# Mutating a minibinder against a SixA phosphatase family protein

The target is a SixA phosphatase family protein from Ignavibacterium sp.

Target sequence: MRQLILVRHAKSSWDNPELNDFYRPLNKRGKRDAPFMANLLAEKNVIPELILASPAVRTKLTAIEFARKFGIAESEIIWNDKLYLASSAKLLKFIVDVDQKFKSIMLVGHNPGLTDLQNFLCNEEIDNIPTCGIVCMRTQKDWKSITAKDFELDFFEYPKKYFKKS

Starting binder sequence: DDDDFDDLFEDFADGVPPINSTPKEILAIKDFVKSLGLSLAQSKAAFDLFAELGKKRYEEEQNQ

All structures and binding effects described here are computed, and none has been measured.

## The first helix, from Trp14 to Leu85 of the target

F9I makes predicted binding weaker than in the starting design. Phe9, in the binder's first helix, rests against the target's Trp14, and so does Ile9. The branched side chain may fit the flat indole less well, though the contacts alone show no difference.

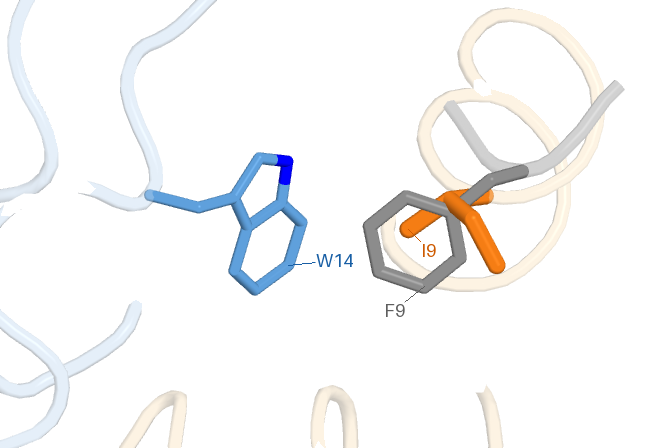
F9I beside target Trp14, with the old side chain in gray, the new one in orange and target residues in blue. Only one of the repeated predictions is pictured each time, with dashes for its possible hydrogen bonds; the text counts only contacts that most of the models share.

P17T is expected to help. The binder's Pro17 has no lasting contact with the target, whereas Thr17 lies against target Asp21 and Leu85. With both a hydroxyl and a methyl group, threonine plausibly suits this partly polar, partly hydrophobic patch. Binder Glu10 gives up a backbone hydrogen bond to target Arg8, and binder Lys24 leaves the target's Pro17, but the mutant becomes the running best.

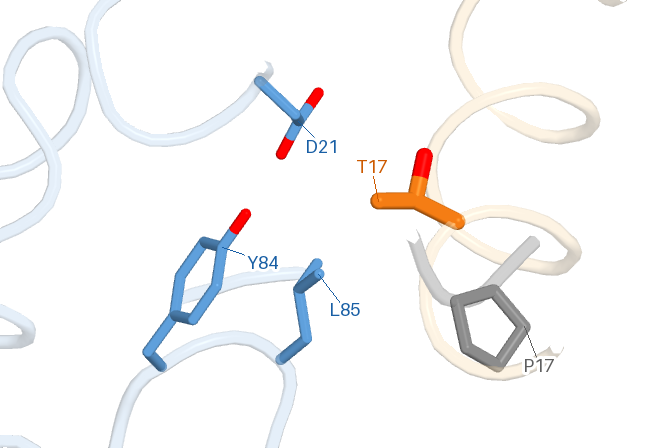
P17T with target Asp21, Tyr84 and Leu85.

## The binder's acidic N-terminal stretch

D3E leaves predicted binding essentially unchanged. Binder Asp3 forms a salt bridge with target Arg29, while the longer Glu3 leans on target Lys160 instead. Binder Glu10 picks up a salt bridge to target Lys11, so the changes may offset each other. Asp3 stays.

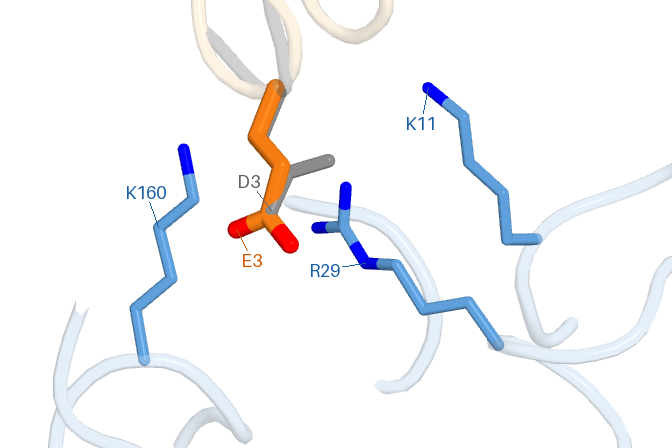
D3E with target Lys11, Arg29 and Lys160.

The mutant combining D4E, D6N and D11E scores below the running best. Binder Glu4 keeps the salt bridge to target Lys160, position 6 still only grazes target Lys11, and Glu11 retains the links to target Arg8 and Asn128. Further along the helix, however, binder Asp14 loses its bonds to target His9 and Arg58. That disturbance could explain the drop, but it cannot be traced to one mutation.

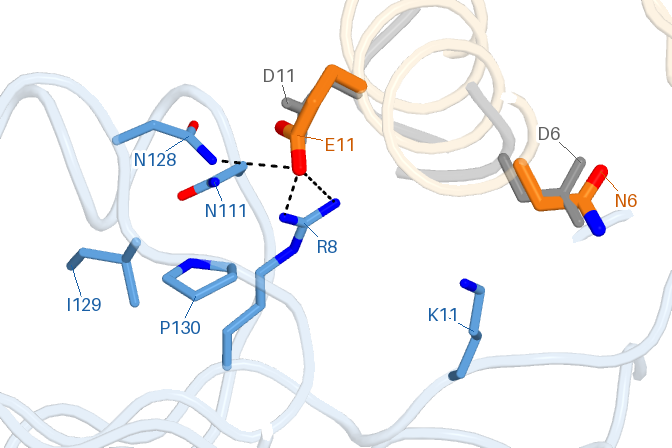
D11E and D6N with target Arg8, Lys11, Asn111, Asn128, Ile129 and Pro130.

With D1S, predicted binding is about the same. The salt bridge from binder Asp1 to target Lys165 disappears, and Ser1 finds no steady partner. An ion pair between two chain ends is probably too mobile to contribute much. The mutation is not kept.

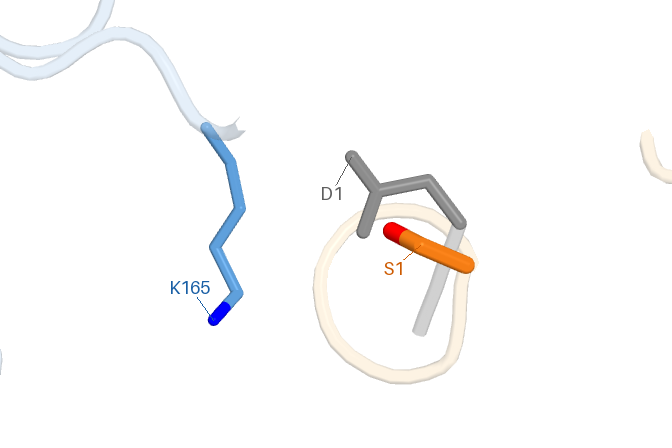
D1S near target Lys165.

Together, D1E, F9A and D11N are expected to hurt. Binder Glu1 loses the bridge to target Lys165, and Ala9 no longer reaches target Trp14. Asn11 hydrogen-bonds to target Arg8, Asn111 and Asn128 but cannot form a salt bridge. Binder Asp7 also loses its bridges to target Arg29 and Lys160. Since the Lys165 bridge is dispensable on its own, the other losses are likelier causes.

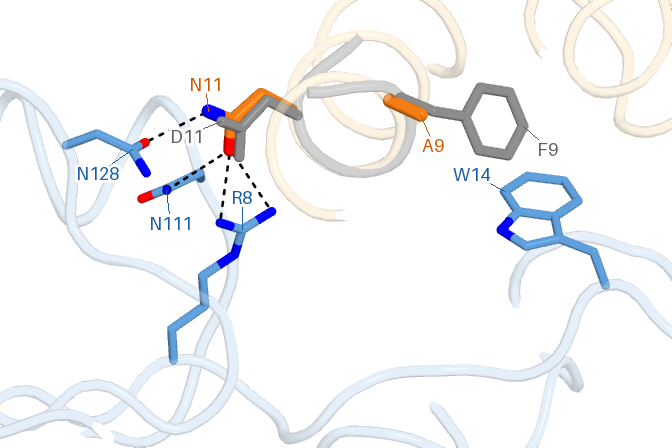
D11N and F9A with target Arg8, Trp14, Asn111 and Asn128.

## Around the target's Trp14 and Arg8

Predicted binding is much weaker with D6L, A13V and K24M. Binder Leu6 only brushes target Lys11, as Asp6 does, and Val13 takes over Ala13's contact with target Trp14. In the second helix, Met24 cannot keep Lys24's salt bridge to target Glu18. The lost bridge may matter, as may the bulk and poor helix propensity of valine, but this mutant does not separate them.

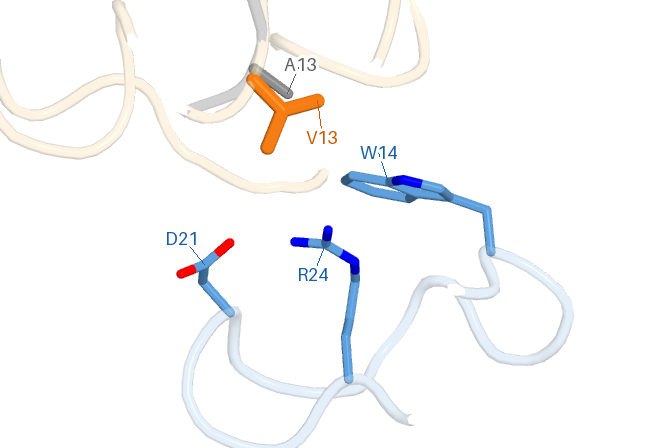
A13V with target Trp14, Asp21 and Arg24.

D4F, D14N and P18Y together score far below the running best. Before the change, binder Asp4 pairs with target Lys160, Asp14 pairs with target Arg8 and Arg58, and the loop residue Pro18 sits on target Leu85. The mutant removes both charges and puts a large ring in the loop. It has no reliably modelled binding position, so its new contacts cannot be read.

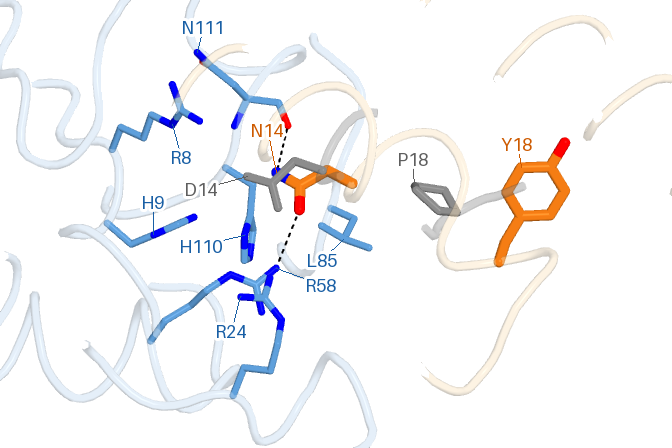
D14N and P18Y with target Arg8, His9, Arg24, Arg58, Leu85, His110 and Asn111.

D3N has little effect on predicted binding. Binder Asn3 gives up the salt bridge to target Arg29 and only skims that residue, Lys160 and Lys165. As with D3E, binder Glu10 gains a bridge to target Lys11. A charge at position 3 appears optional, and the running best stands.

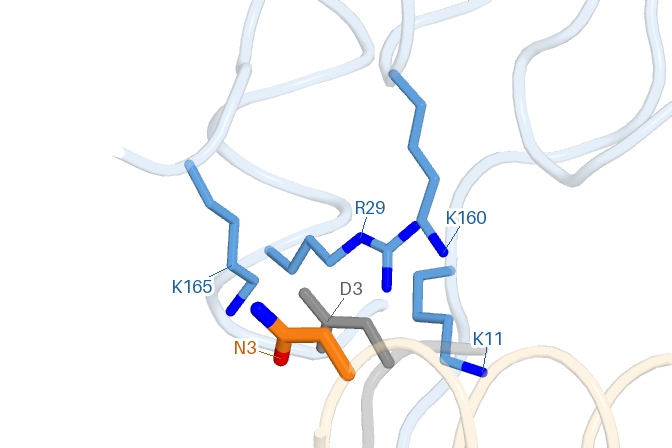
D3N with target Lys11, Arg29, Lys160 and Lys165.

A13L is expected to reduce affinity sharply. Binder Leu13 still touches target Trp14, as alanine does, and now also reaches target Arg24. The likely reading is that the space fits a methyl group and anything larger crowds it, which would also agree with the mutant containing Val13.

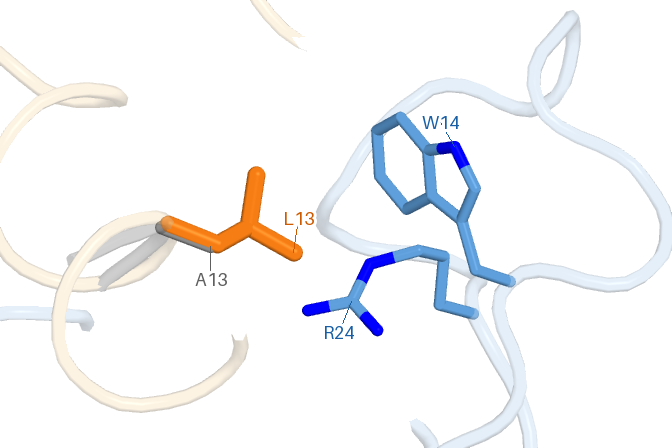
A13L with target Trp14 and Arg24.

For F9Y, predicted binding is reduced. The binder's aromatic ring stays on target Trp14, but binder Leu27 loses its contact with that tryptophan and binder Glu10 loses a hydrogen bond to the backbone of target Ser12. The added hydroxyl may nudge the surrounding packing out of place.

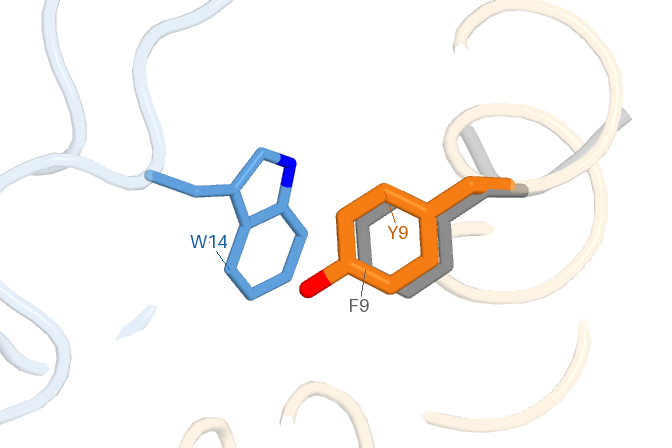
F9Y beside target Trp14.

## The target's basic surface and His9 pocket

D11A scores about level with the running best and is not adopted. Binder Asp11 has a salt bridge to target Arg8 and a hydrogen bond to Asn128, and Ala11 keeps neither. Binder Asp7 shifts from target Arg29 and Lys160 toward Arg8 and Pro130, while binder Asp1 pairs with target Lys160. These new contacts, perhaps with alanine's preference for helices, may compensate.

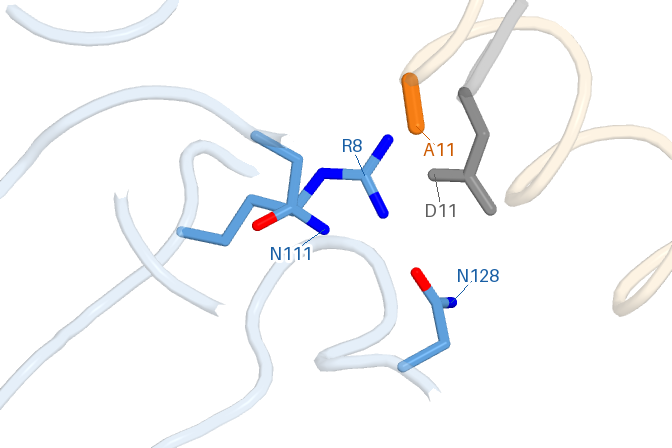
D11A with target Arg8, Asn111 and Asn128.

D7N makes predicted binding weaker. Binder Asp7 forms salt bridges with target Lys11, Arg29 and Lys160, whereas neutral Asn7 lies against target Pro130 and hydrogen-bonds to Thr131. Because the two side chains are nearly the same size, the charge is the likely difference. It seems useful near this basic cluster even though its exact partners can vary.

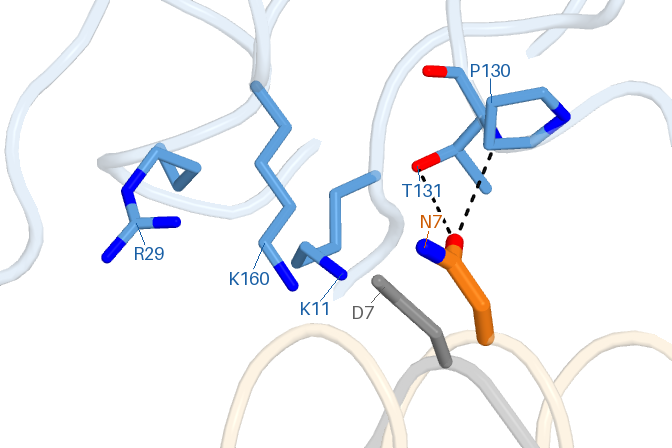
D7N with target Lys11, Arg29, Pro130, Thr131 and Lys160.

D14E is expected to enhance affinity. Binder Asp14 pairs with target Arg8 and Arg58 and hydrogen-bonds to His9, but sits close to the like charge of target Asp21. Glu14 keeps those bonds, adds hydrogen bonds to target His110 and the Asn111 backbone, and packs against both histidines. It also leaves target Asp21 and Leu85 behind. The extra methylene apparently carries the carboxylate deeper into a pocket suited to an anion. This mutant, with Thr17 and Glu14, is the new running best.

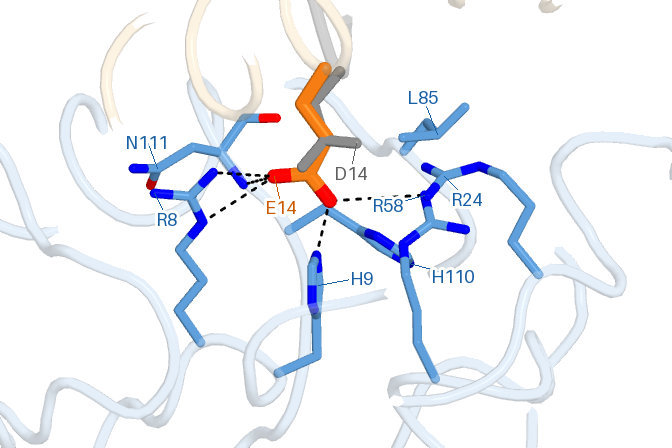
D14E with target Arg8, His9, Arg24, Arg58, Leu85, His110 and Asn111.

With A13K, predicted binding is reduced. Binder Lys13 keeps the contact with target Trp14 and gains a salt bridge to target Asp21, but brings its positive charge near target Arg24 and Arg58. Binder Lys24 also loses its bridge to target Glu18. Repulsion may contribute, although size is what all the replacements for Ala13 have in common.

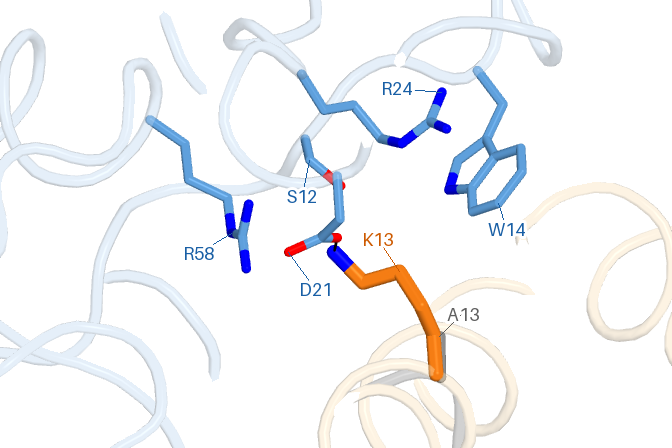
A13K with target Ser12, Trp14, Asp21, Arg24 and Arg58.

G15A leaves predicted binding much as it is. Glycine and alanine at this binder position both make only a glancing contact with target Pro112, so the methyl group seems to have little to gain. Gly15 is retained.

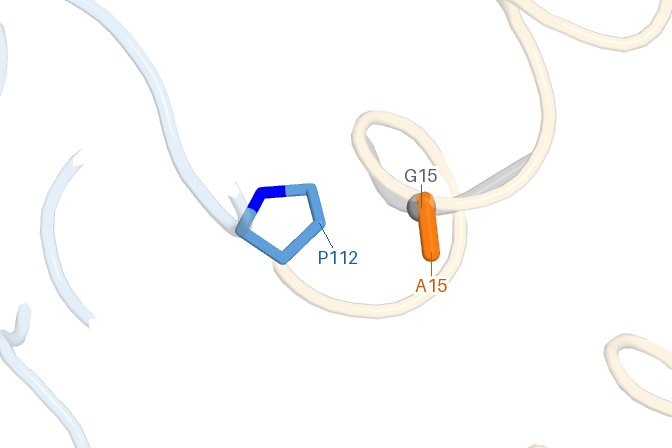
G15A near target Pro112.

Combining D11E, E14D and T17F is expected to hurt greatly. Binder Glu11 keeps its links to target Arg8 and Asn128 and adds a hydrogen bond to Asn111. Back at aspartate, binder position 14 holds only target Arg8, losing Arg58, His9, His110 and Asn111. Binder Phe17 touches target Asp21 but no longer Leu85. Reversing D14E probably accounts for some of the loss, and the other mutations may add to it.

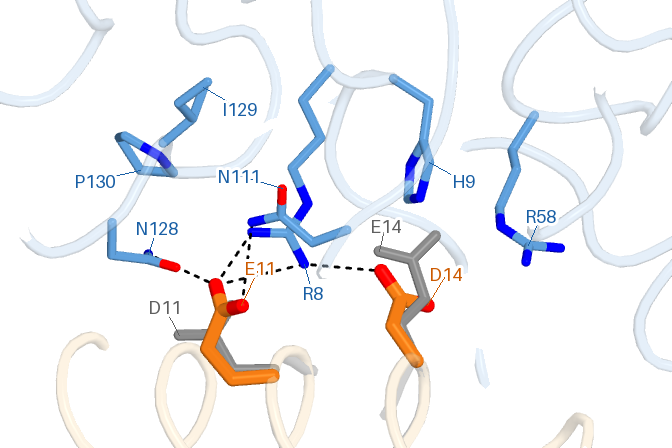
E14D and D11E with target Arg8, His9, Arg58, Asn111, Asn128, Ile129 and Pro130.

## Near the target's Arg29 and Lys11

D3T makes no clear difference to predicted binding. In the running best, binder Asp3 bridges to target Arg29 and Lys160, which Thr3 merely brushes. Once again binder Glu10 gains a salt bridge to target Lys11, possibly making up the loss. Asp3 remains.

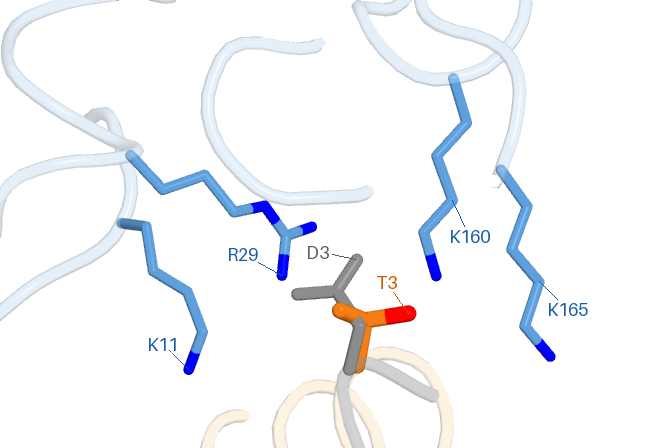
D3T with target Lys11, Arg29, Lys160 and Lys165.

Predicted binding is improved with D3E, F9Q and I19N. Binder Glu3 packs and pairs with target Arg29 but drops the bridge to Lys160. Gln9 lies on target Trp14 as Phe9 does, and neither Ile19 nor Asn19, in the binder's loop, has a steady target contact. Binder Glu10 gains a hydrogen bond to target Trp14 and a salt bridge to Lys11, which binder Asp7 releases. D3E alone is neutral in an earlier background, but no mutant isolates F9Q or I19N, so the credit cannot be assigned. All three mutations are kept.

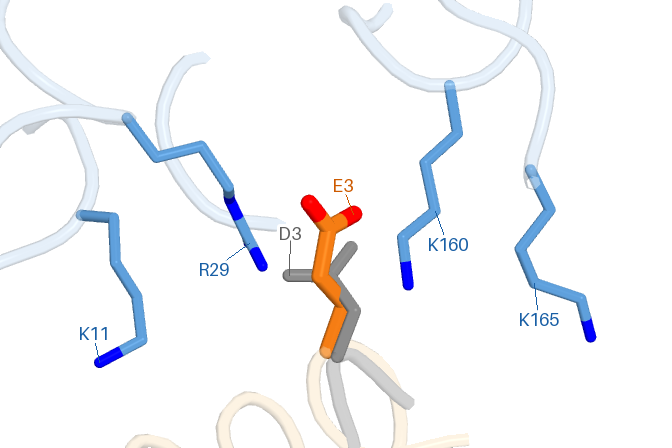
D3E with target Lys11, Arg29, Lys160 and Lys165.

## What this target wants from a binder

The best design overall carries D3E, F9Q, D14E, P17T and I19N. Its predicted binding is much stronger than that of the start, and its interface is modelled with confidence.

Final binder sequence: DDEDFDDLQEDFAEGVTPNNSTPKEILAIKDFVKSLGLSLAQSKAAFDLFAELGKKRYEEEQNQ

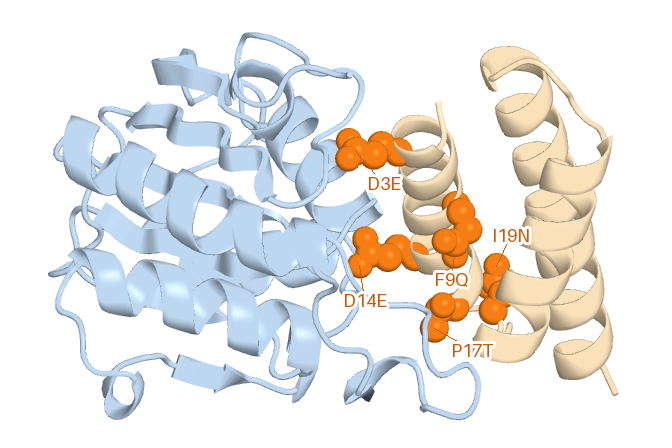
The whole final complex, with the target in pale blue, the binder in pale orange and side chains that differ from the start as orange spheres.

The predictions favor an acidic first helix laid along the target's basic surface. Glutamate is preferred at binder position 14, where it reaches target Arg8, His9, Arg58, His110 and Asn111. Position 7 does better with a negative charge, near target Arg29 and Lys160, and position 17 with threonine, against target Asp21 and Leu85. Binder Asp4, Glu10, Pro18 and Lys24 also hold contacts, though none is tested alone.

Around target Trp14, the predictions favor a small alanine at binder position 13, with Pro23, Ile26 and Leu27 packing from the second helix. Position 9 takes phenylalanine, or glutamine in the final combination. Binder positions 1, 3, 11 and 15 tolerate the single substitutions tried, so not every modelled salt bridge is needed.

The changes to avoid, by these predictions, are a larger side chain at binder position 13, isoleucine or tyrosine at 9, a neutral amide at 7, and a shorter acid at 14.